# Tuning a nanobody against a sulfhydryl oxidase

Target, a sulfhydryl oxidase from a protostome animal: MFVGTIGITGCPLDKLSLGRATWSLLHTMAAYYPEKPTAQQQKEMAGFIKGLSTFYPCLPCAIDFRKNLVLNPPELGSRHELSGWLCLQHNLVNKKCHKPLFDCSRVLERWRYGWADGSCDLPGMD

Starting binder, a 126-residue nanobody: DVQLVESGGGLVQAGGSLRVSCAASGRTSSVAIMGWFRQAPGKEREFVAAIVVELGSAYYADSVKGRFTISRDSAKNTVYLQMNSLKPEDTAVYYCAAQADTSPYSKGREGKYAYWGQGTQVTVSS

Modelled complex:
Amino acid sequence: MFVGTIGITGCPLDKLSLGRATWSLLHTMAAYYPEKPTAQQQKEMAGFIKGLSTFYPCLPCAIDFRKNLVLNPPELGSRHELSGWLCLQHNLVNKKCHKPLFDCSRVLERWRYGWADGSCDLPGMD
Amino acid sequence: DVQLVESGGGLVQAGGSLRVSCAASGRTSSVAIMGWFRQAPGKEREFVAAIVVELGSAYYADSVKGRFTISRDSAKNTVYLQMNSLKPEDTAVYYCAAQADTSPYSKGREGKYAYWGQGTQVTVSS
């Protein structure tokens, strides 16, 4: 069972909020992907990414993502490869939106371990 | 399934240096973060330093920054805490601890550490 609660007064996510939630899920899944994935694990991840590209409820977004998947197939051979690949895909969007590019060498700090300066380690957050 | 054994504690004069070690054995591939905590008599156990195994990045408590250095020898599954410029307030039992491949991580929160060593005494005389 997934943990976390959604308030009963919540509203449907808009495009930006859905995008943030989707990127957060994808980056987190990539950061916890096996470093030495089995063939079956690679197949399952490929299927998940393909399914996302088919059913994502922003048609222009999904079309663009499917185009990018053809041009830049996912790198499923390790955690580092998948995390880096996903970061590069996210930066394609950042570039189109004229936003700063994220340093993809720091993706595991951002999505798994927290920053080295300890800014993610808040007291009492057990 | 992960065992941690500290060594290297002892008595040292204020201003001196000491290196403590923590050897990990067992299912060490599951270890994501290794850290040091310390407990002085009558005080709560407090965070000292941690190292993220996959990244090699280190995080320190403010009270030891610039004086202590954590490092890791991946070939030996051993973590070191080099303690320089020691003060009487550094007197404590130093515990090695580890977090497994689970989430979320927090480098400084003892409740996230599943595995603990027996501790090694460090005494700093004035």

The site combines target helices, bearing Y32, R79, H80, L108, R112 and Y113, with loops that include E35 and the tail from G114 to D126. The nanobody meets it with its CDR2 and CDR3 loops. Numbering is sequential along each chain, not by an antibody scheme.

All structures here are computer predictions, and each effect comes from comparing their scored interfaces, not from measurement. Each mutant is compared with its parent, the best design so far.

## 1. R109Y

Q: Binder R109, in CDR3, hydrogen-bonds to the backbone of target L122 and lies against P123, M125 and D126. What happens with tyrosine?

A: R109Y is expected to reduce affinity, and no reliable pose emerges. This parent may depend on arginine's hold on the acidic tail.

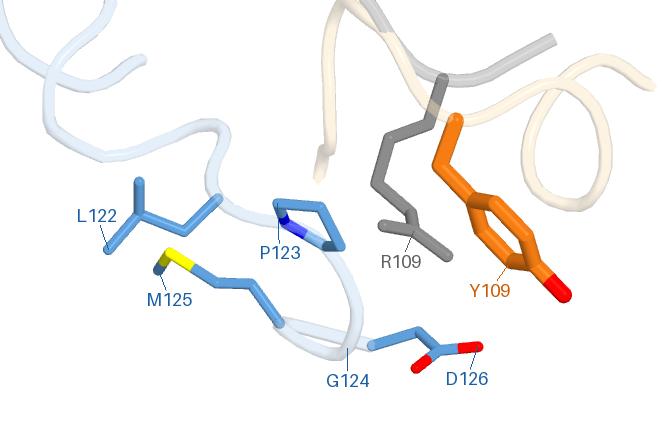
R109Y beside target L122 to D126, with the old side chain gray, the new one orange and target residues blue. The close-ups each come from a single predicted structure, whose polar contacts are dashed; some don't hold up in repeat predictions, and the text doesn't count them.

## 2. V52M/S103Y/Y105W

Q: Binder V52, in CDR2, rests on target Y113. In CDR3, S103 grazes target Y32 and Y105 has no steady contact. What does enlarging all three do?

A: Predicted affinity hardly changes, so the parent stays. M52 still meets target Y113, Y103 packs on Y32, and W105 hydrogen-bonds to Y32 while touching Y32, R112 and Y113. Binder E54 gains a salt bridge to target R112. These added contacts bring no net gain.

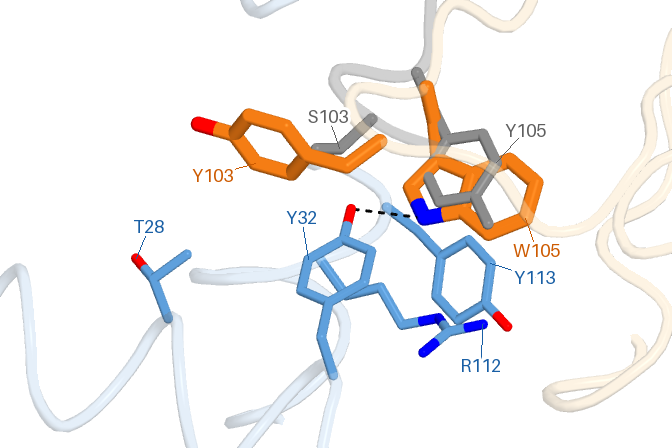
Y105W and S103Y with target T28, Y32, R112 and Y113.

## 3. L55V

Q: Binder L55, in CDR2, sits against target L108 and Y113. How does valine compare?

A: The mutant is expected to be a weaker binder, and its placement is uncertain. Valine is probably too short to cover this hydrophobic patch.

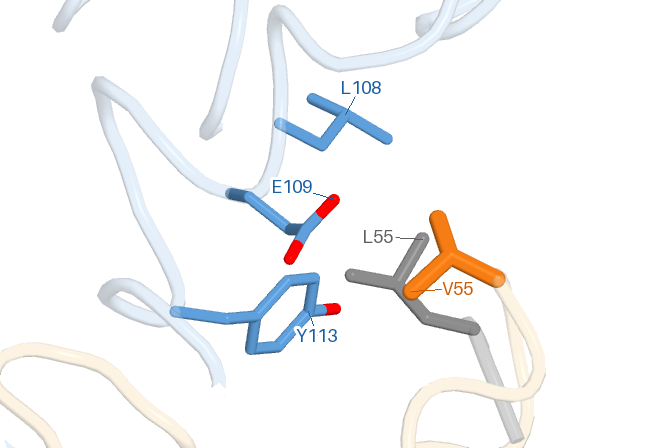
L55V with target L108, E109 and Y113.

## 4. G108R

Q: Binder G108, in CDR3, only brushes target D121. What does a positive side chain do here?

A: The score is essentially level, and the parent stays. R108 forms a salt bridge with target D121, and binder K112 forms one with target D126. However, binder K107 loses its backbone hydrogen bond to D121 and some packing shifts, so gains and losses may cancel.

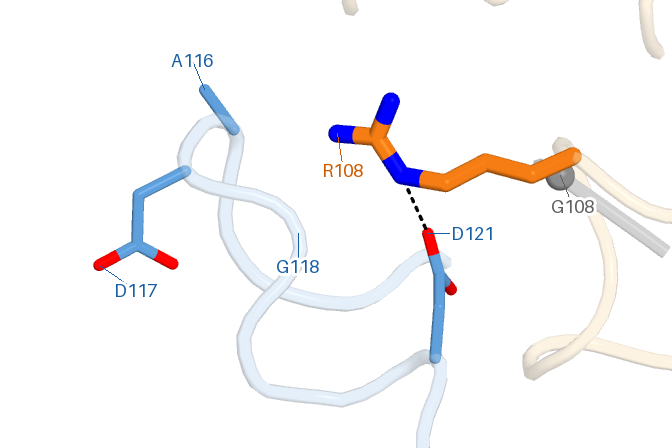
G108R with target A116, D117, G118 and D121.

## 5. S103I

Q: Binder S103 makes only glancing contact with target Y32. What follows from isoleucine?

A: S103I is expected to enhance affinity and becomes the parent. I103 packs on target Y32, plausibly because a nonpolar side chain suits the ring better than serine does. In this new parent, binder Y105 also lies against the target.

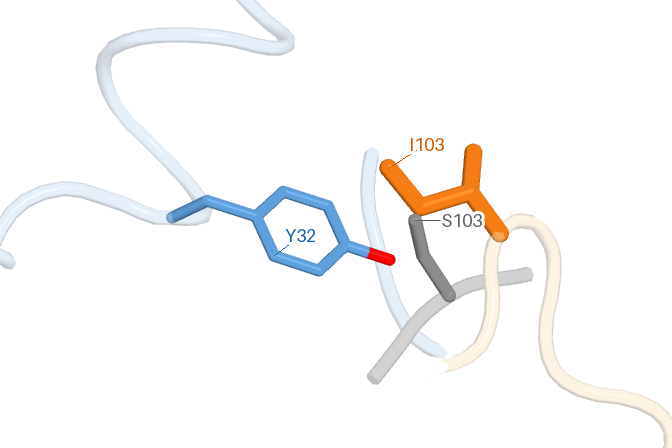
S103I with target Y32.

## 6. S106T

Q: Binder S106, in CDR3, hydrogen-bonds to target D121. Does threonine's extra methyl group matter?

A: The mutant is predicted to bind more weakly. T106 touches target D121 without the hydrogen bond, and binder G108 loses its backbone bond to D121 too. The methyl may disturb the loop's fit, and a new salt bridge from binder D101 to target R112 does not compensate.

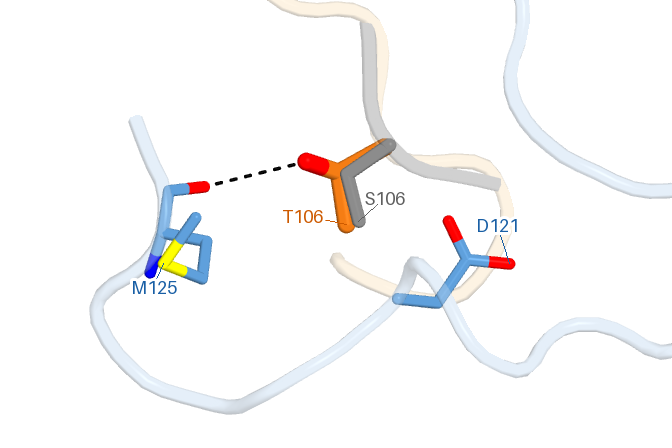
S106T with target D121 and M125.

## 7. Y105S

Q: Binder Y105 now packs against target Y32, R112 and Y113. What if serine replaces it?

A: Y105S is expected to reduce affinity sharply, leaving no dependable pose. Serine keeps a hydroxyl but presumably cannot span those three residues as a ring does.

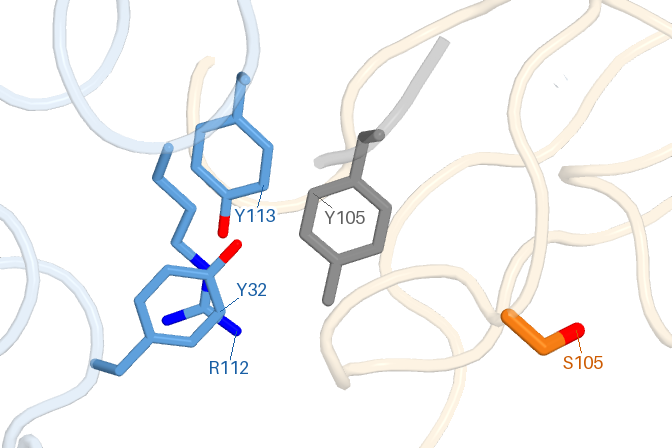
Y105S, laid onto the earlier design's pose, with target Y32, R112 and Y113.

## 8. E54D/L55A/Y59L

Q: In CDR2, binder E54 forms a salt bridge with target R79 and hydrogen bonds with H80 and Y113. L55 contacts target L108 and Y113, while Y59 skims A116 to G118. What does shrinking all three do?

A: This mutant is far inferior by the score and cannot be placed confidently. Lost reach is a likely cause, though the three effects cannot be separated here.

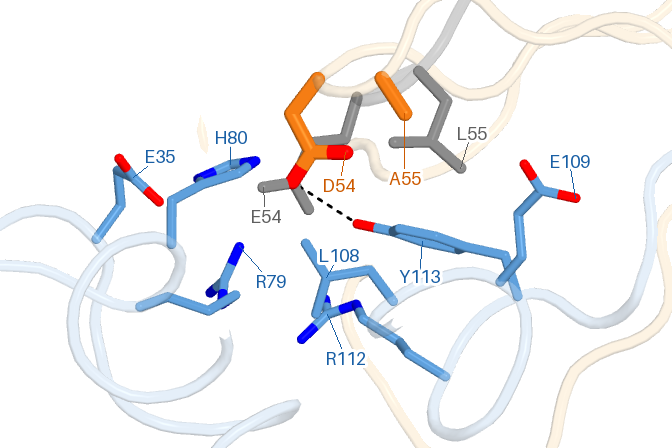
E54D and L55A with target residues including R79, H80, L108 and Y113.

## 9. T102I

Q: Binder T102, in CDR3, hydrogen-bonds through its backbone to target Y32. How does isoleucine fare?

A: Predicted binding is much weaker. I102 loses the bond and scarcely reaches target Y32, while binder R109 comes off target D126. Since the bond uses the backbone, threonine may help indirectly by shaping the loop.

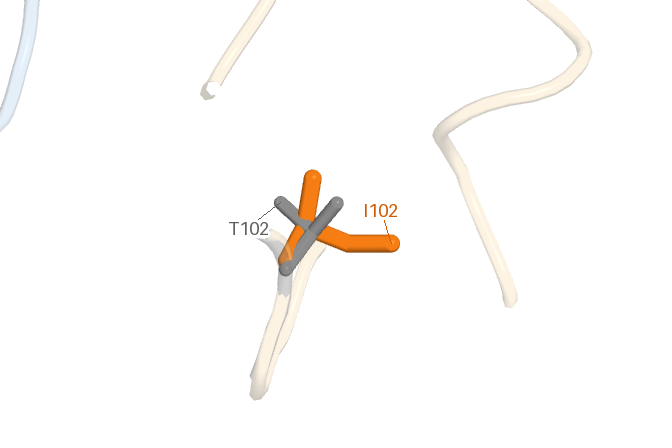
T102I, with no target residue close enough to be drawn.

## 10. E54D

Q: Besides its bonds to target R79, H80 and Y113, binder E54 touches L108 and sits near the like-charged E35. What does aspartate do on its own?

A: E54D is expected to be a much weaker binder, with no trustworthy pose. The charge is unchanged, so glutamate's extra carbon is probably needed to reach its partners. This mutation alone could explain mutant 8.

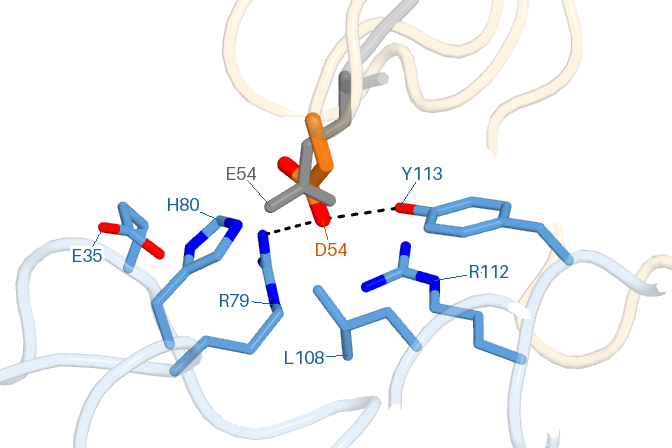
E54D with target E35, R79, H80, L108, R112 and Y113.

## 11. Y105A

Q: Binder Y105 spans target Y32, R112 and Y113. What about a small nonpolar residue?

A: Expected affinity drops steeply, and the pose is unresolved. Alanine fares like serine, suggesting that the missing ring matters more than the replacement's polarity.

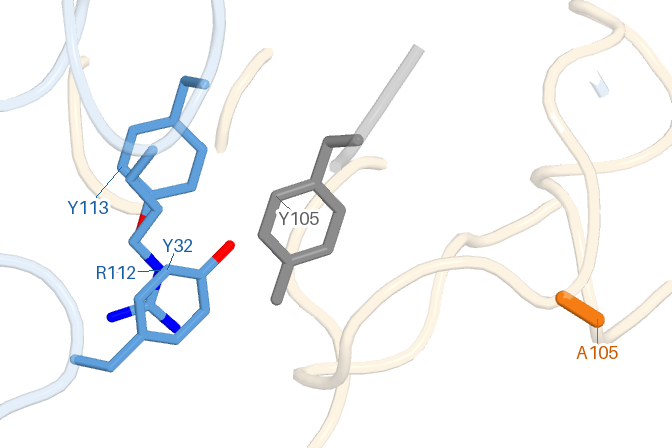
Y105A, laid onto the earlier design's pose, with target Y32, R112 and Y113.

## 12. V52W/Y59N/R109E

Q: Binder V52 contacts target Y113, and Y59 grazes A116 to G118. R109 lies along the target tail, bonding to the backbone of L122 and M125. What do these replacements do?

A: The mutant is predicted to bind far more weakly and finds no convincing pose. Binder E109 may be repelled by target D121 and D126, or W52 may crowd target Y113, but no mutation is isolated.

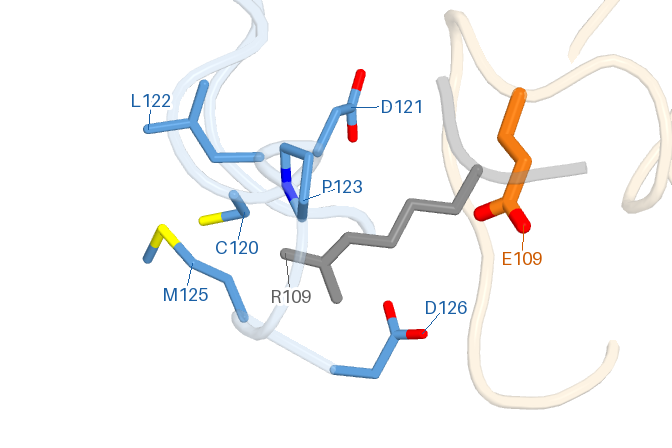
R109E with target residues including D121, L122, M125 and D126.

## 13. Y105I

Q: Binder Y105 sets an aromatic ring against target Y32, R112 and Y113. How does a branched hydrocarbon compare?

A: Y105I is inferior by the score, though less so than serine or alanine. I105 retains only target Y113. Binder E54 and K107 gain salt bridges, while K107 and G108 each lose a hydrogen bond. Bulk seems to help, with a ring covering more of the patch.

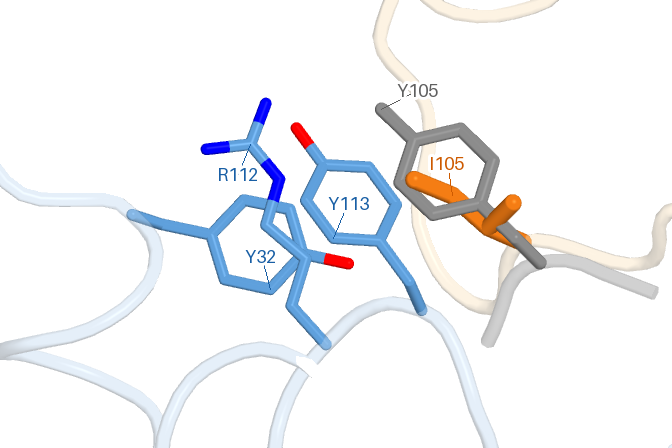
Y105I with target Y32, R112 and Y113.

## 14. S30D/K107F/R109Y

Q: Binder S30, in CDR1, has no steady contact. K107 hydrogen-bonds to the backbone of target Y113, G114 and W115, and R109 to that of L122 and M125. What results from changing all three?

A: The combination is expected to enhance affinity and becomes the parent. F107 packs on target A116, G118 and D121 and keeps its backbone bond to D121, while D30 and Y109 make no lasting contact. The new ring's packing may help, but no single mutation can take the credit. R109Y scored worse alone in the starting design, so context apparently matters.

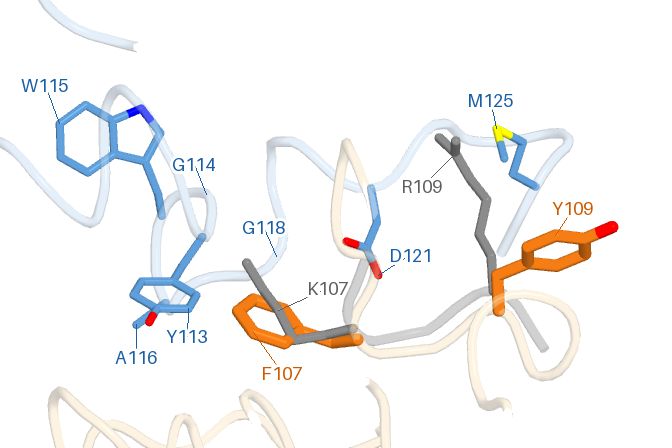
K107F and R109Y with target Y113 to A116, G118, D121 and M125.

## 15. E54R/S106K/F107N

Q: Binder E54 pairs with target R79, S106 hydrogen-bonds to target D121, and F107 covers target A116, G118 and D121. What happens with two positive residues and an amide?

A: A much weaker binder is expected, with no settled pose. Binder R54 would face the like-charged target R79, and the other mutations remove a hydroxyl and a ring near D121. Any of these could contribute.

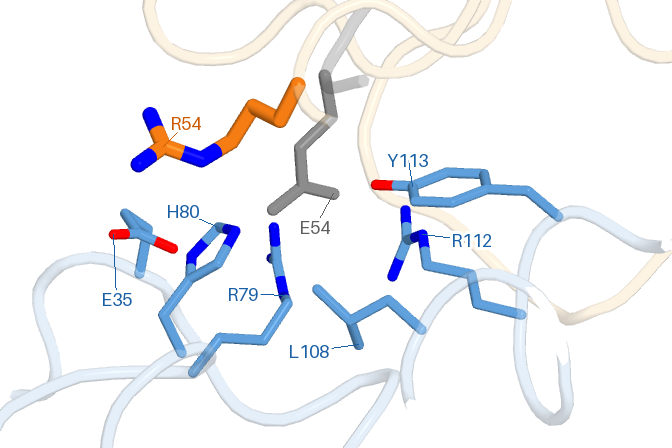
E54R with target E35, R79, H80, L108, R112 and Y113.

## 16. D101S

Q: Binder D101, in CDR3, has no consistent target contact. What does serine change?

A: D101S is predicted to bind more tightly and is carried forward. S101 hydrogen-bonds to target R112, although binder F107 leaves target A116. A small neutral hydroxyl may fit beside the arginine more readily than a carboxylate, despite losing the opposite charge.

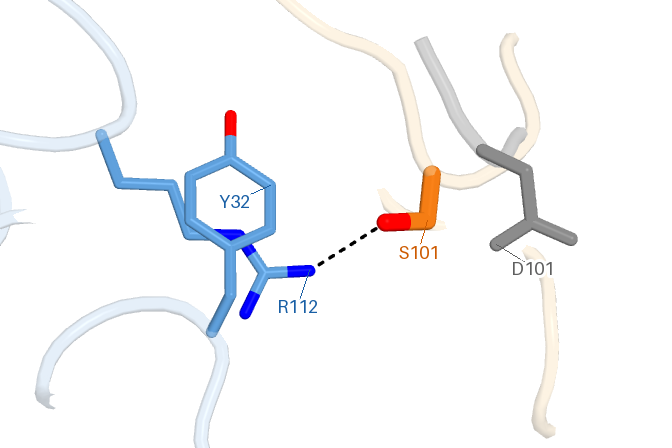
D101S with target Y32 and R112.

## 17. G108Y

Q: Binder G108 hydrogen-bonds through its backbone to target D121. What does adding a ring do?

A: G108Y is expected to reduce affinity. Y108 keeps the bond and packs on target D121, and binder F107 regains target A116, so the contacts do not explain the loss.

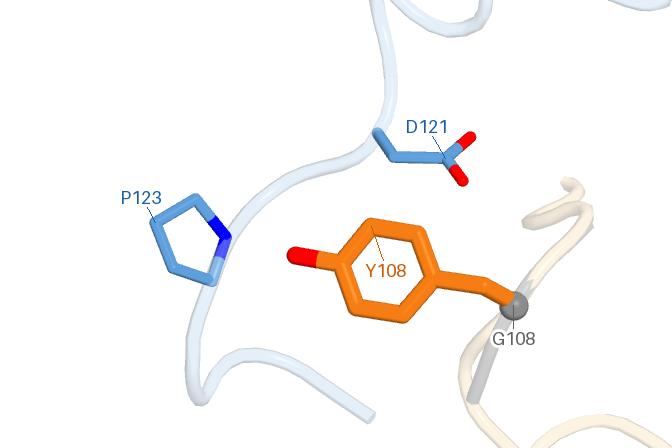
G108Y with target D121 and P123.

## 18. S57T/P104G/G108R

Q: Binder S57, in CDR2, brushes target A116. In CDR3, P104 grazes target M125 and G108 bonds to target D121. How does this trio fare?

A: Expected affinity is about the same, so the parent stays. T57 still skims target A116, and G104 just reaches Y32. R108 keeps the backbone bond and adds a salt bridge to D121, again without a net benefit.

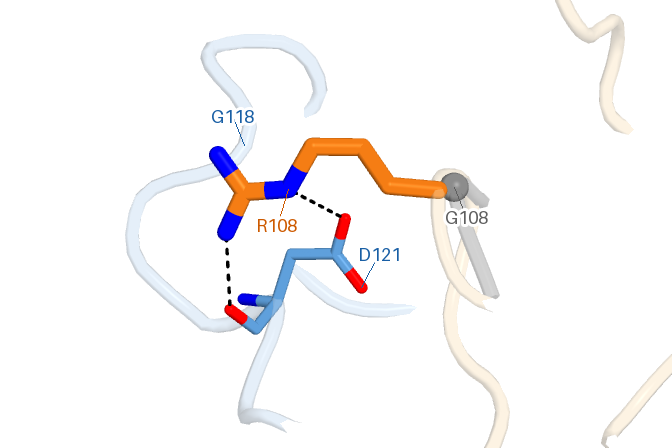
G108R with target G118 and D121.

## The resulting design

The best design carries S30D/D101S/S103I/K107F/R109Y: DVQLVESGGGLVQAGGSLRVSCAASGRTSDVAIMGWFRQAPGKEREFVAAIVVELGSAYYADSVKGRFTISRDSAKNTVYLQMNSLKPEDTAVYYCAAQASTIPYSFGYEGKYAYWGQGTQVTVSS

It is far superior to the start by the score, though its predicted interface is only moderately confident. In this model binder Y109 packs on target D121, L122 and P123, while I103's contact with target Y32 is no longer evident.

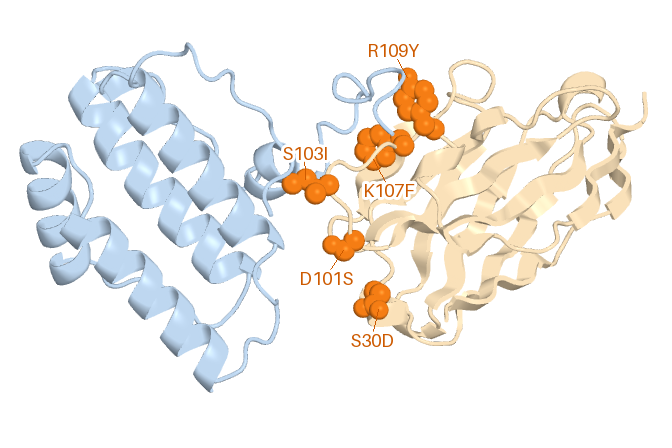
The final complex, with the target pale blue, the binder pale orange and side chains that differ from the start as orange spheres.

## What this target wants

In CDR2, the predictions favor glutamate at 54 to reach target R79, H80 and Y113, and leucine at 55 to cover target L108 and Y113. Binder V52 and Y59 add packing but were never varied alone.

In CDR3, they favor an aromatic ring at 105 against target Y32, R112 and Y113. Around it they prefer serine at 101, threonine at 102 and isoleucine at 103. At target D121, they favor hydrogen bonds from binder S106 and the backbone of 107 and 108, where glycine suffices. F107 and Y109 are supported only together with D30.

The predictions argue against shortening binder residues 54, 55 or 105, and against isoleucine at 102, threonine at 106 or tyrosine at 108. Extra salt bridges alone are a poor guide, since several appear without improving predicted affinity.